The only tryptophan in the target sits at the end of a helix, a broad aromatic surface in a neighborhood otherwise crowded with lysines and arginines. The protein is an ArnR1-like winged helix-turn-helix domain-containing protein from an unclassified Candidatus Bathyarchaeota, and the chain used here may be one domain of it. Proteins with this fold commonly bind DNA, which would suit so basic a surface.

Target sequence: MIEEKDPINSAVLVSKRSRLEIYLDVLQAIANGTSKATRIMYSANLSWKPLKETLTFLTEKGLIEVKKSRKSKRYYITPKGLRVLEYFKKLQEKIFSSS

The binder was an antibody Fv, a heavy-chain and a light-chain variable domain, labeled H: and L: below. Residues are numbered sequentially along each chain shown.

Starting binder, heavy chain then light chain: VH: EVQLVESGGGLIQPGGSLRLSCAASGLTLSKHPMSWVRQAPGKGLEWVSVIGPKGKTNYADSVKGRFTISRDNSKNTLYLQMNSLRAEDTAVYYCARLLDPDHSWGQGTLVTVSS VL: DIQMTQSPSSLSASVGDRVTITCQASQDIDDDLNWYQQKPGKAPKLLIYDADDLQTGVPSRFSGSGSGTDFTFTISSLQPEDIATYYCQQVYSLSFTFGQGTRLEIK

Predicted starting complex, target first:
Amino acid sequence: MIEEKDPINSAVLVSKRSRLEIYLDVLQAIANGTSKATRIMYSANLSWKPLKETLTFLTEKGLIEVKKSRKSKRYYITPKGLRVLEYFKKLQEKIFSSS
Amino acid sequence: EVQLVESGGGLIQPGGSLRLSCAASGLTLSKHPMSWVRQAPGKGLEWVSVIGPKGKTNYADSVKGRFTISRDNSKNTLYLQMNSLRAEDTAVYYCARLLDPDHSWGQGTLVTVSS
Amino acid sequence: DIQMTQSPSSLSASVGDRVTITCQASQDIDDDLNWYQQKPGKAPKLLIYDADDLQTGVPSRFSGSGSGTDFTFTISSLQPEDIATYYCQQVYSLSFTFGQGTRLEIK
């Protein structure tokens, strides 16, 4: 959960995200109003395979829901998903605040 | 009410450099993919570059290696650094949010590359 | 890069006519296609997104259809204020390419 800061490997850690960080980035993109998979893909900086895996996982956990609208699937955040985002934002603030 | 205001255009000689800015209000640039689009006088629209919320960038082949898109989140400002300018880079440059539902365009800034 | 081929490059029509413009993608782009109107000296205006969804505030005489590689933009009854250049654009990939444009004139 907490991002590890290692000065020797900082450049590598900045370029790679944990699985949890990826889930949160996808969830945040959807919360910001991005509903189509292609748009979520580059808003969250993912390729198709990890995006599909993440969307499946988040749907199974009830954090997002999928609706078919006309010709395409659209993804929407649920109240549970919004609470998860808020919780992690608050946790990050507590961990990285001064003192 | 979203506003995008481009600046930094002007007259420059071939081989020169220019940095364009796009100041945003009513929109948090770091939450959305943002693009530069250009239009040469009397010609069609040409997509130039995009930067995503997590910093993923892409460029049209015609500008790759010469142009760099970037963003300053604290100033809510998008930039386009243009190096090794050529006559064919002469255009009105727009910053734009090209994805629905919050689509928006600036009014453009003119870049003229001529001897 | 995904190439967008727009047809025709220009056309002339009378007020009240039905106008049709086509756009063909070099690969399947699902319904990730926008249509824009641009008047001289102005920034482009989004009319249609997701191939057939009308943007808020755009008159219902404008419509779009298609998916995959073949897309159509229609003005059901041309009005004088519709004089403009129209562009299609794919937003399927991170290289948001435009069609060449169609200049529309009133006879």

The tryptophan is W48. Near it on the target lie Y42, S43, A44 and N45, and further along come the basic residues K36, R39, R70 and K71, with an acid, D25, off to one side. Every structure and every verdict on binding below was computed; nothing was measured at the bench. The starting design was the first incumbent, and its predicted placement on the target was too uncertain for any contact to be read from it.

Step 1 was H:G52D, in CDR-H2, the second binding loop of the heavy chain. It replaced a glycine, which has no side chain, with a small acid. What the glycine touched could not be said. Consequence of H:G52D: predicted weakened binding, so the starting design stayed the incumbent. The aspartate had no reliably placed contacts either, and the model therefore offered no structural reason for the loss.

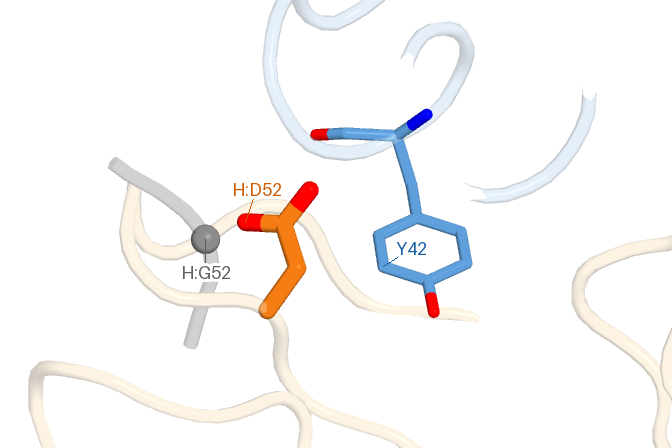
Close-up of H:G52D near target Y42, with the old side chain in gray, the new one in orange and the target in blue. Each close-up shows one of several predicted models, with close polar atoms joined by dashes; the description keeps to bonds found in a majority of the models.

Step 2 moved to CDR-L2 with L:D53E, which kept the negative charge and lengthened the side chain. The aspartate's own contacts were unreadable in the incumbent. Grafting L:D53E onto the incumbent was predicted to leave its grip on the target about unchanged, and the mutation was not carried forward. The glutamate was modelled in a salt bridge with target R70. An acid facing an arginine is sensible chemistry, and since aspartate carries the same charge, a similar result is unsurprising.

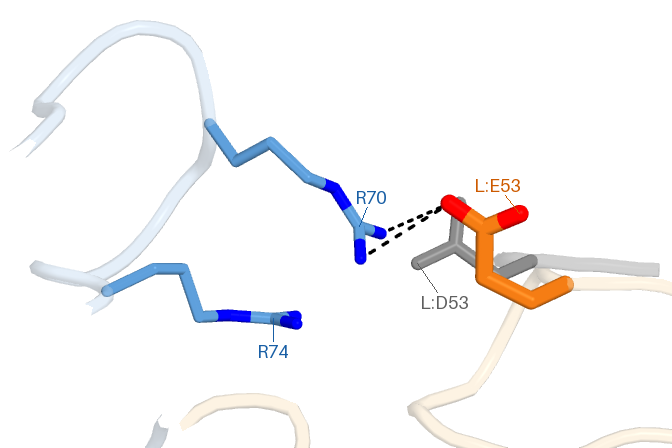
Close-up of L:D53E, with target R70 and R74 drawn.

Step 3, also in CDR-L2, was L:D50G, which removed both the charge and the side chain. No contact of D50 could be read beforehand. According to the prediction, the L:D50G variant bound the target about as well as the incumbent, which was kept. The glycine's surroundings were equally unclear, so the step showed only that the model did not penalize losing this acid.

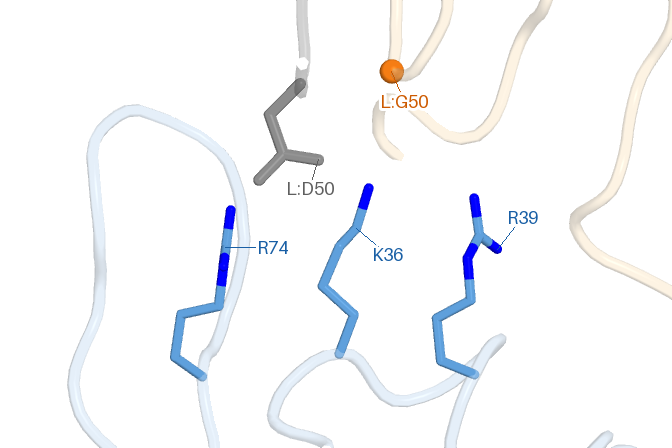
Close-up of L:D50G, with target K36, R39 and R74 drawn.

Step 4 joined two light-chain mutations, L:D32S in CDR-L1 and L:F96S in CDR-L3. One exchanged an acid for a small neutral side chain, the other a large aromatic ring for the same small polar group. Neither old residue had a readable contact. It was L:D32S/L:F96S that was being evaluated, and the resulting binder was predicted to be looser than the incumbent, which stayed in place. Neither serine could be placed reliably. Because the two changes came together, the loss could not be assigned to one or the other.

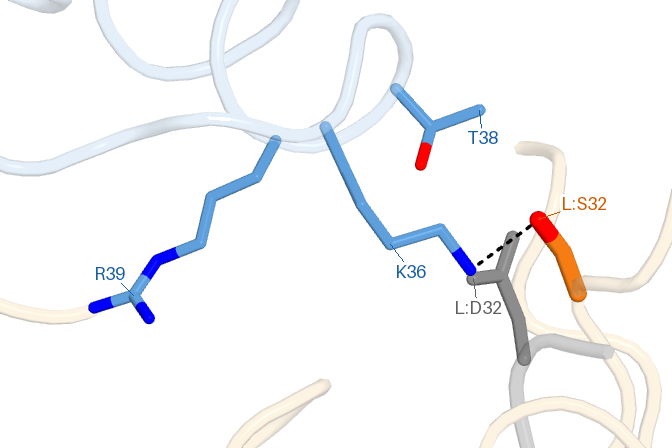
Close-up of L:D32S from the paired mutation, with target K36, T38 and R39 drawn.

Step 5 returned to CDR-L2 with L:D50Q, a longer side chain that is polar but uncharged. D50 still had no readable contact in the incumbent. After L:D50Q, the binder was predicted to hold on to the target about as tightly as the incumbent did, and the mutation was not kept. The glutamine's contacts were not resolved, so nothing could be said about how it was accommodated.

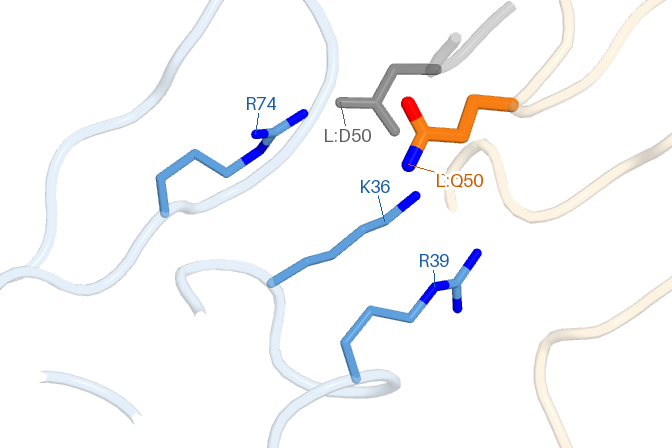
Close-up of L:D50Q, with target K36, R39 and R74 drawn.

Step 6 was L:Y92H, in CDR-L3, trading a tyrosine for the smaller histidine ring. The tyrosine's contacts were not known. In the L:Y92H variant, the binder's hold on the target was predicted to be stronger, and this design became the incumbent. The histidine was modelled resting against target W48. Two aromatic rings can stack or pack well, which may be part of the gain, though the tyrosine it replaced was aromatic too.

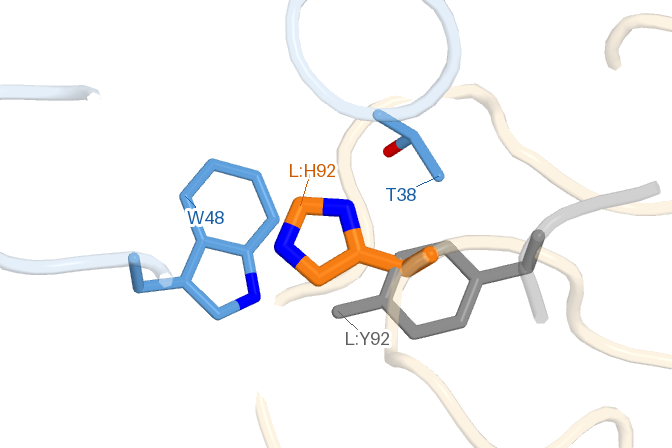
Close-up of L:Y92H, with target T38 and W48 drawn.

The new incumbent had a placement clear enough to read, so old contacts could be named from here on.

Step 7 was L:D32M, in CDR-L1. The aspartate formed a salt bridge with target K36 and a hydrogen bond to target T38; the methionine is longer, nonpolar and uncharged. Consequence of L:D32M: binding predicted to be far weaker, and the incumbent stood. The methionine variant had no dependable placement. The likely reason is that a neutral, greasy side chain cannot replace the acid's charge pairing with a lysine.

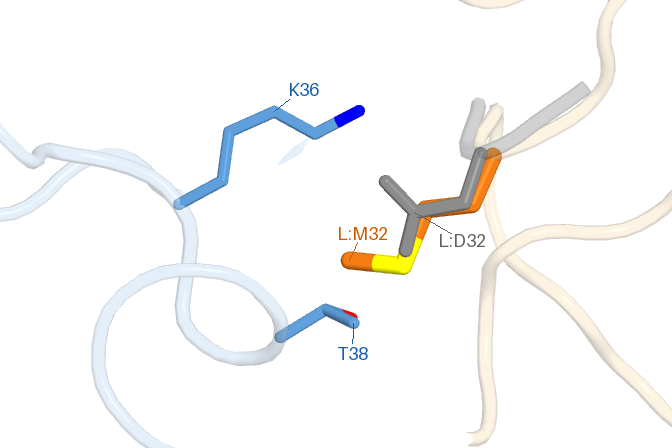
Close-up of L:D32M, with the variant laid onto the earlier design's pose and target K36 and T38 drawn.

Step 8 was L:S93V, in CDR-L3 beside the histidine. S93 made a hydrogen bond to target Y42 through its backbone, and valine put a bulkier, nonpolar side chain in its place. Grafting L:S93V onto the incumbent was predicted to loosen its grip on the target, and the mutation was dropped. No contact of the valine could be trusted. Valine has the same backbone group, so the old contact does not explain the loss by itself; the added bulk may have disturbed the fit.

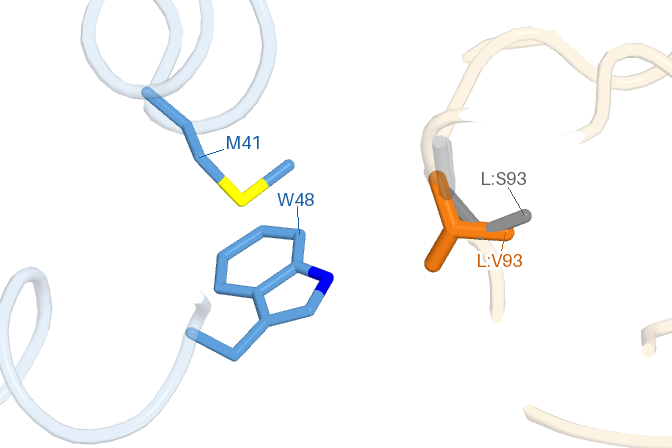
Close-up of L:S93V, with the variant laid onto the earlier design's pose and target M41 and W48 drawn.

Step 9 was L:D50S, in CDR-L2. The aspartate lay against target K36 and formed salt bridges with K36 and R74; serine is smaller and uncharged. According to the prediction, the L:D50S variant bound the target about as well as the incumbent, which was retained. The serine made a hydrogen bond to K36 and its backbone made another to K71. Nearby, L:D31 took up a salt bridge with K71 while giving up a hydrogen bond to S72, and L:D52 came to rest on K71. L:S67 left K71, and the backbone bond from L:S93 to Y42 was also lost. The neighboring acids may have covered for the missing charge.

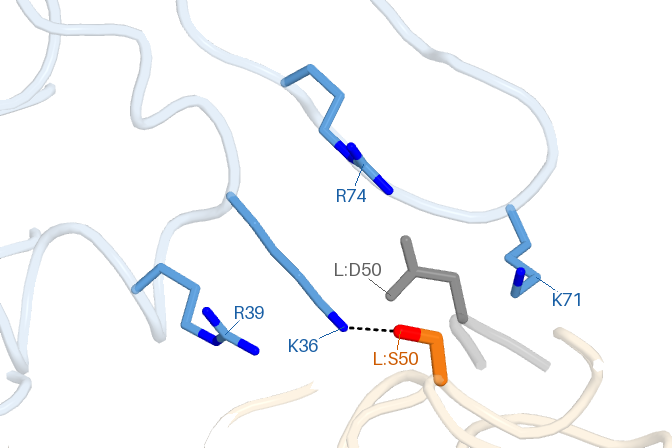
Close-up of L:D50S, with target K36, R39, K71 and R74 drawn.

Step 10 was L:D53V, again in CDR-L2. D53 held target R70 in a salt bridge, and valine offered only a small nonpolar surface. It was L:D53V that was being evaluated, and the resulting binder was predicted to be about as tight as the incumbent, so nothing was carried forward. The valine just grazed R70. Elsewhere, L:D50 gained a salt bridge with R39, H:K54 settled against D25, and L:D31 lost its hydrogen bond to S72. The new salt bridge at L:D50 may have offset the one given up.

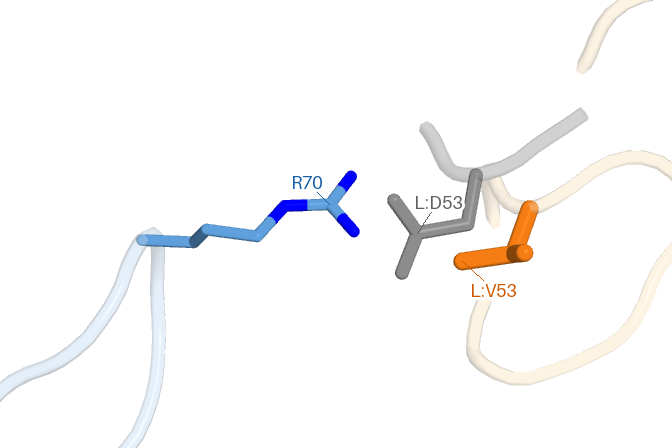
Close-up of L:D53V, with target R70 drawn.

Step 11 was L:D50M, placing a long nonpolar side chain where the aspartate met K36 and R74. After L:D50M, the binder was predicted to hold on to the target about as tightly as the incumbent did, and the incumbent stayed. The methionine still lay along K36, and its backbone made a hydrogen bond to K71. L:D30 gained a salt bridge with K36 and L:D32 one with R39, while L:D31 lost S72 and L:S67 lost K71. Here too, other acids in the light chain may have made up for the lost charge.

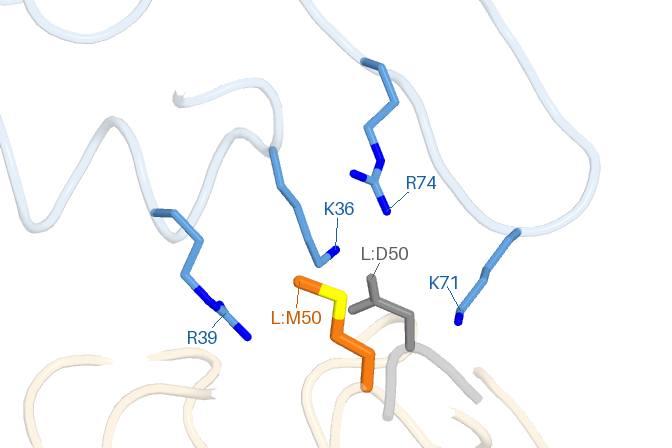
Close-up of L:D50M, with target K36, R39, K71 and R74 drawn.

Step 12 paired two CDR-H2 mutations, H:G52L and H:K54L. G52 had no steady contact with the target. K54 formed a salt bridge with D25 and lay against A44 and N45. In the H:G52L/H:K54L variant, the binder's hold on the target was predicted to be stronger, and both leucines went into the new incumbent. L52 now covered Y42, and L54 kept to A44 and N45 without the salt bridge. On the light chain, L:D31 gained a salt bridge with K71 and L:D50 one with R39, while the contacts of L:D31 with S72 and L:S67 with K71 disappeared. Added nonpolar contact probably helped, but the pair was tested together and the credit is shared.

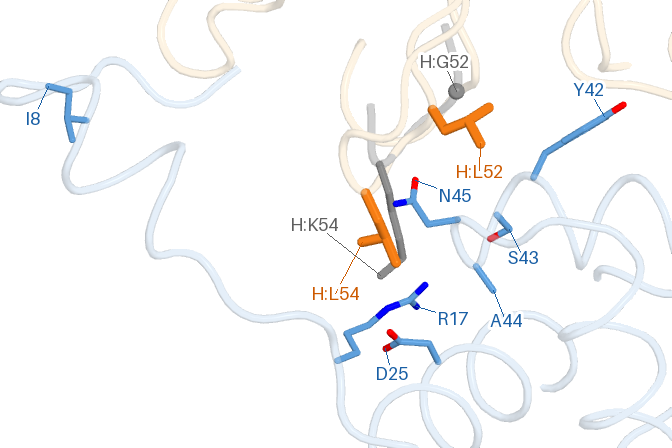
Close-up of H:G52L/H:K54L, with target residues including D25, Y42, A44 and N45 drawn.

Step 13 was H:K56Y, at the far end of CDR-H2. The lysine lay against target N45 and made a hydrogen bond to it through its backbone; tyrosine brought a bulky aromatic ring and no charge. Consequence of H:K56Y: binding predicted to be far weaker, and the mutation was discarded. The tyrosine had no reliable placement. The rigid ring may simply not fit where the flexible lysine did, but the contacts do not settle it.

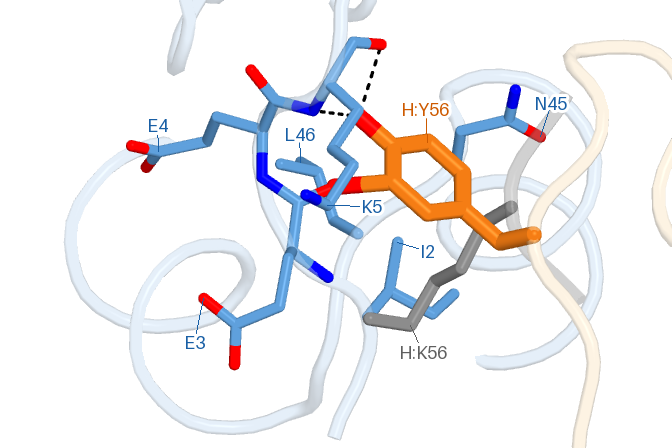
Close-up of H:K56Y, with target residues including E3, E4, N45 and L46 drawn.

Step 14 was H:L52Q, which tested one of the new leucines alone. L52 lay against target Y42, and glutamine is similar in size but polar. Grafting H:L52Q onto the incumbent was predicted to loosen its grip on the target, so the leucine stayed. The glutamine still touched Y42 and added a hydrogen bond to that residue's backbone. H:P33 moved onto Y42 as well, while the backbone bond from L:H92 to Y42 was lost. The extra hydrogen bond evidently did not repay the model for giving up a nonpolar side chain.

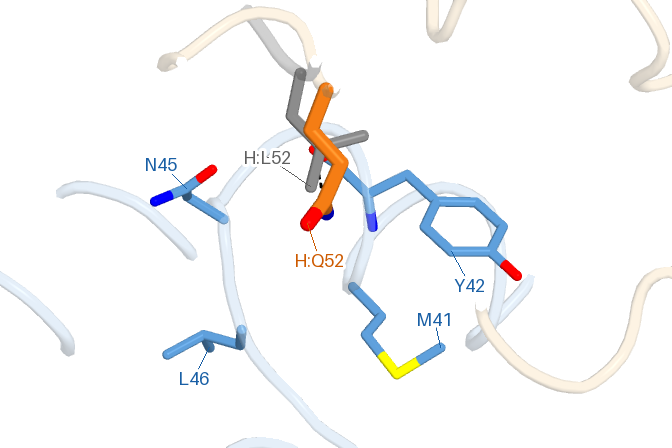
Close-up of H:L52Q, with target M41, Y42, N45 and L46 drawn.

Step 15 was H:P33K, in CDR-H1. The proline made only marginal contact with target Y42; lysine is long, flexible and positively charged. According to the prediction, the H:P33K variant bound the target far worse than the incumbent, which was kept. The lysine could not be placed with confidence. A long charged side chain was probably hard to accommodate in a spot that had held a compact, nonpolar one.

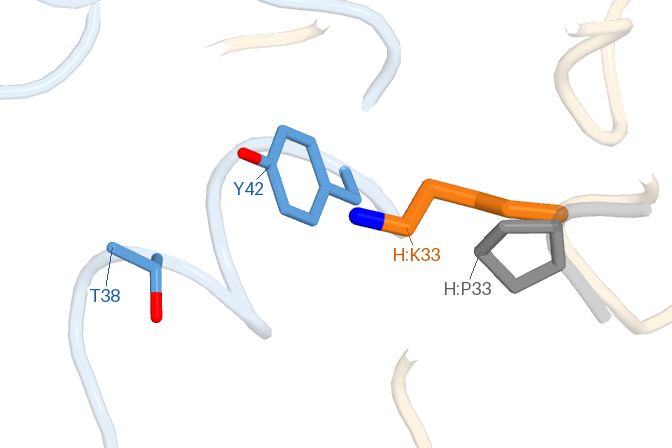
Close-up of H:P33K, with the variant laid onto the earlier design's pose and target T38 and Y42 drawn.

Step 16 was H:P53Y, in CDR-H2 between the two leucines. The proline lightly brushed target Y42 and S43, and tyrosine is much larger. It was H:P53Y that was being evaluated, and the resulting binder was predicted to be far looser than the incumbent, so the proline remained. No contact of the tyrosine was dependable. The likeliest reason is size, with too little room for a large ring.

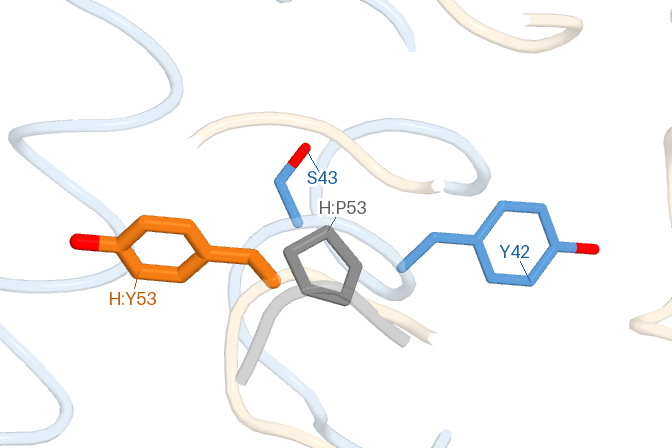
Close-up of H:P53Y, with target Y42 and S43 drawn.

Step 17 was L:F96Q, in CDR-L3. The phenylalanine lay against target Y42, and glutamine is smaller and polar. After L:F96Q, the binder was predicted to hold on to the target more tightly than the incumbent did, and the mutation was kept. The glutamine made a hydrogen bond to Y42. H:P33 now rested on Y42 too, and L:H92 gained a side-chain hydrogen bond to W48 while losing its backbone bond to Y42. A polar partner for the tyrosine's hydroxyl-bearing side chain may suit this spot better than a plain ring.

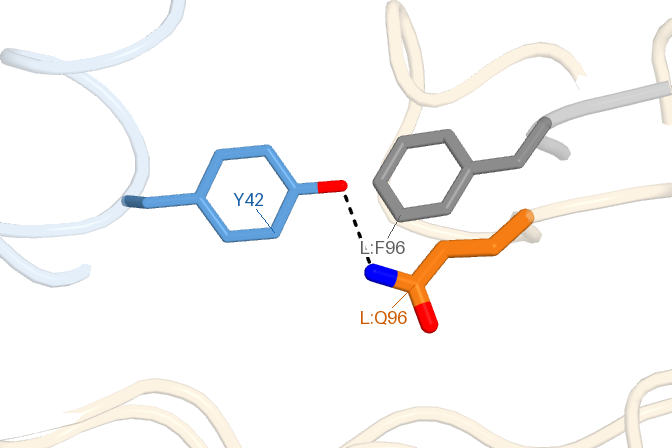
Close-up of L:F96Q, with target Y42 drawn.

That design was the overall best. It carried L:Y92H, H:G52L/H:K54L and L:F96Q, and was predicted to bind far more strongly than the start, through an interface modelled with moderate confidence.

Final binder, heavy chain then light chain: VH: EVQLVESGGGLIQPGGSLRLSCAASGLTLSKHPMSWVRQAPGKGLEWVSVILPLGKTNYADSVKGRFTISRDNSKNTLYLQMNSLRAEDTAVYYCARLLDPDHSWGQGTLVTVSS VL: DIQMTQSPSSLSASVGDRVTITCQASQDIDDDLNWYQQKPGKAPKLLIYDADDLQTGVPSRFSGSGSGTDFTFTISSLQPEDIATYYCQQVHSLSQTFGQGTRLEIK

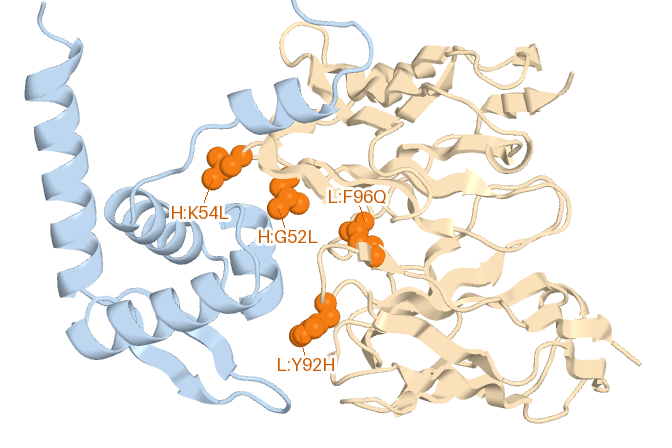
The whole final complex, with the target in pale blue, the binder in pale orange and the side chains that differ from the start as orange spheres.

What this target wants, as far as the predictions favor anything, is a nonpolar heavy chain and an acidic light chain closing around Y42. On the heavy chain, leucines at H:52 and H:54 covered Y42, A44 and N45. At H:52, leucine was favored over glutamine, and aspartate had done worse than glycine in the starting design; the leucine at H:54 was never tested apart from its partner. The prolines at H:33 and H:53 are best left compact, since lysine at the first and tyrosine at the second were both predicted to be very costly. H:K56 should also stay, as tyrosine there fared just as badly.

On the light chain, acids answered the target's lysines and arginines. L:D32, paired with K36 and T38, looked the most important: methionine was predicted to cost a great deal, and serine also lost, though alongside another change. L:D50 and L:D53 were more forgiving. Glycine, glutamine, serine and methionine at L:50, and glutamate and valine at L:53, all came out about level, so those positions are freer to vary, at least one at a time.

In CDR-L3, the predictions favored histidine at L:92, against W48, and glutamine at L:96, bonded to Y42. Serine at L:96 was tried only together with L:D32S, so its own effect is unknown. L:S93 should stay small, since valine was predicted to weaken binding. The things to avoid are bulk at the tight heavy-chain positions, polar or charged side chains at H:52, and the loss of the acid at L:32.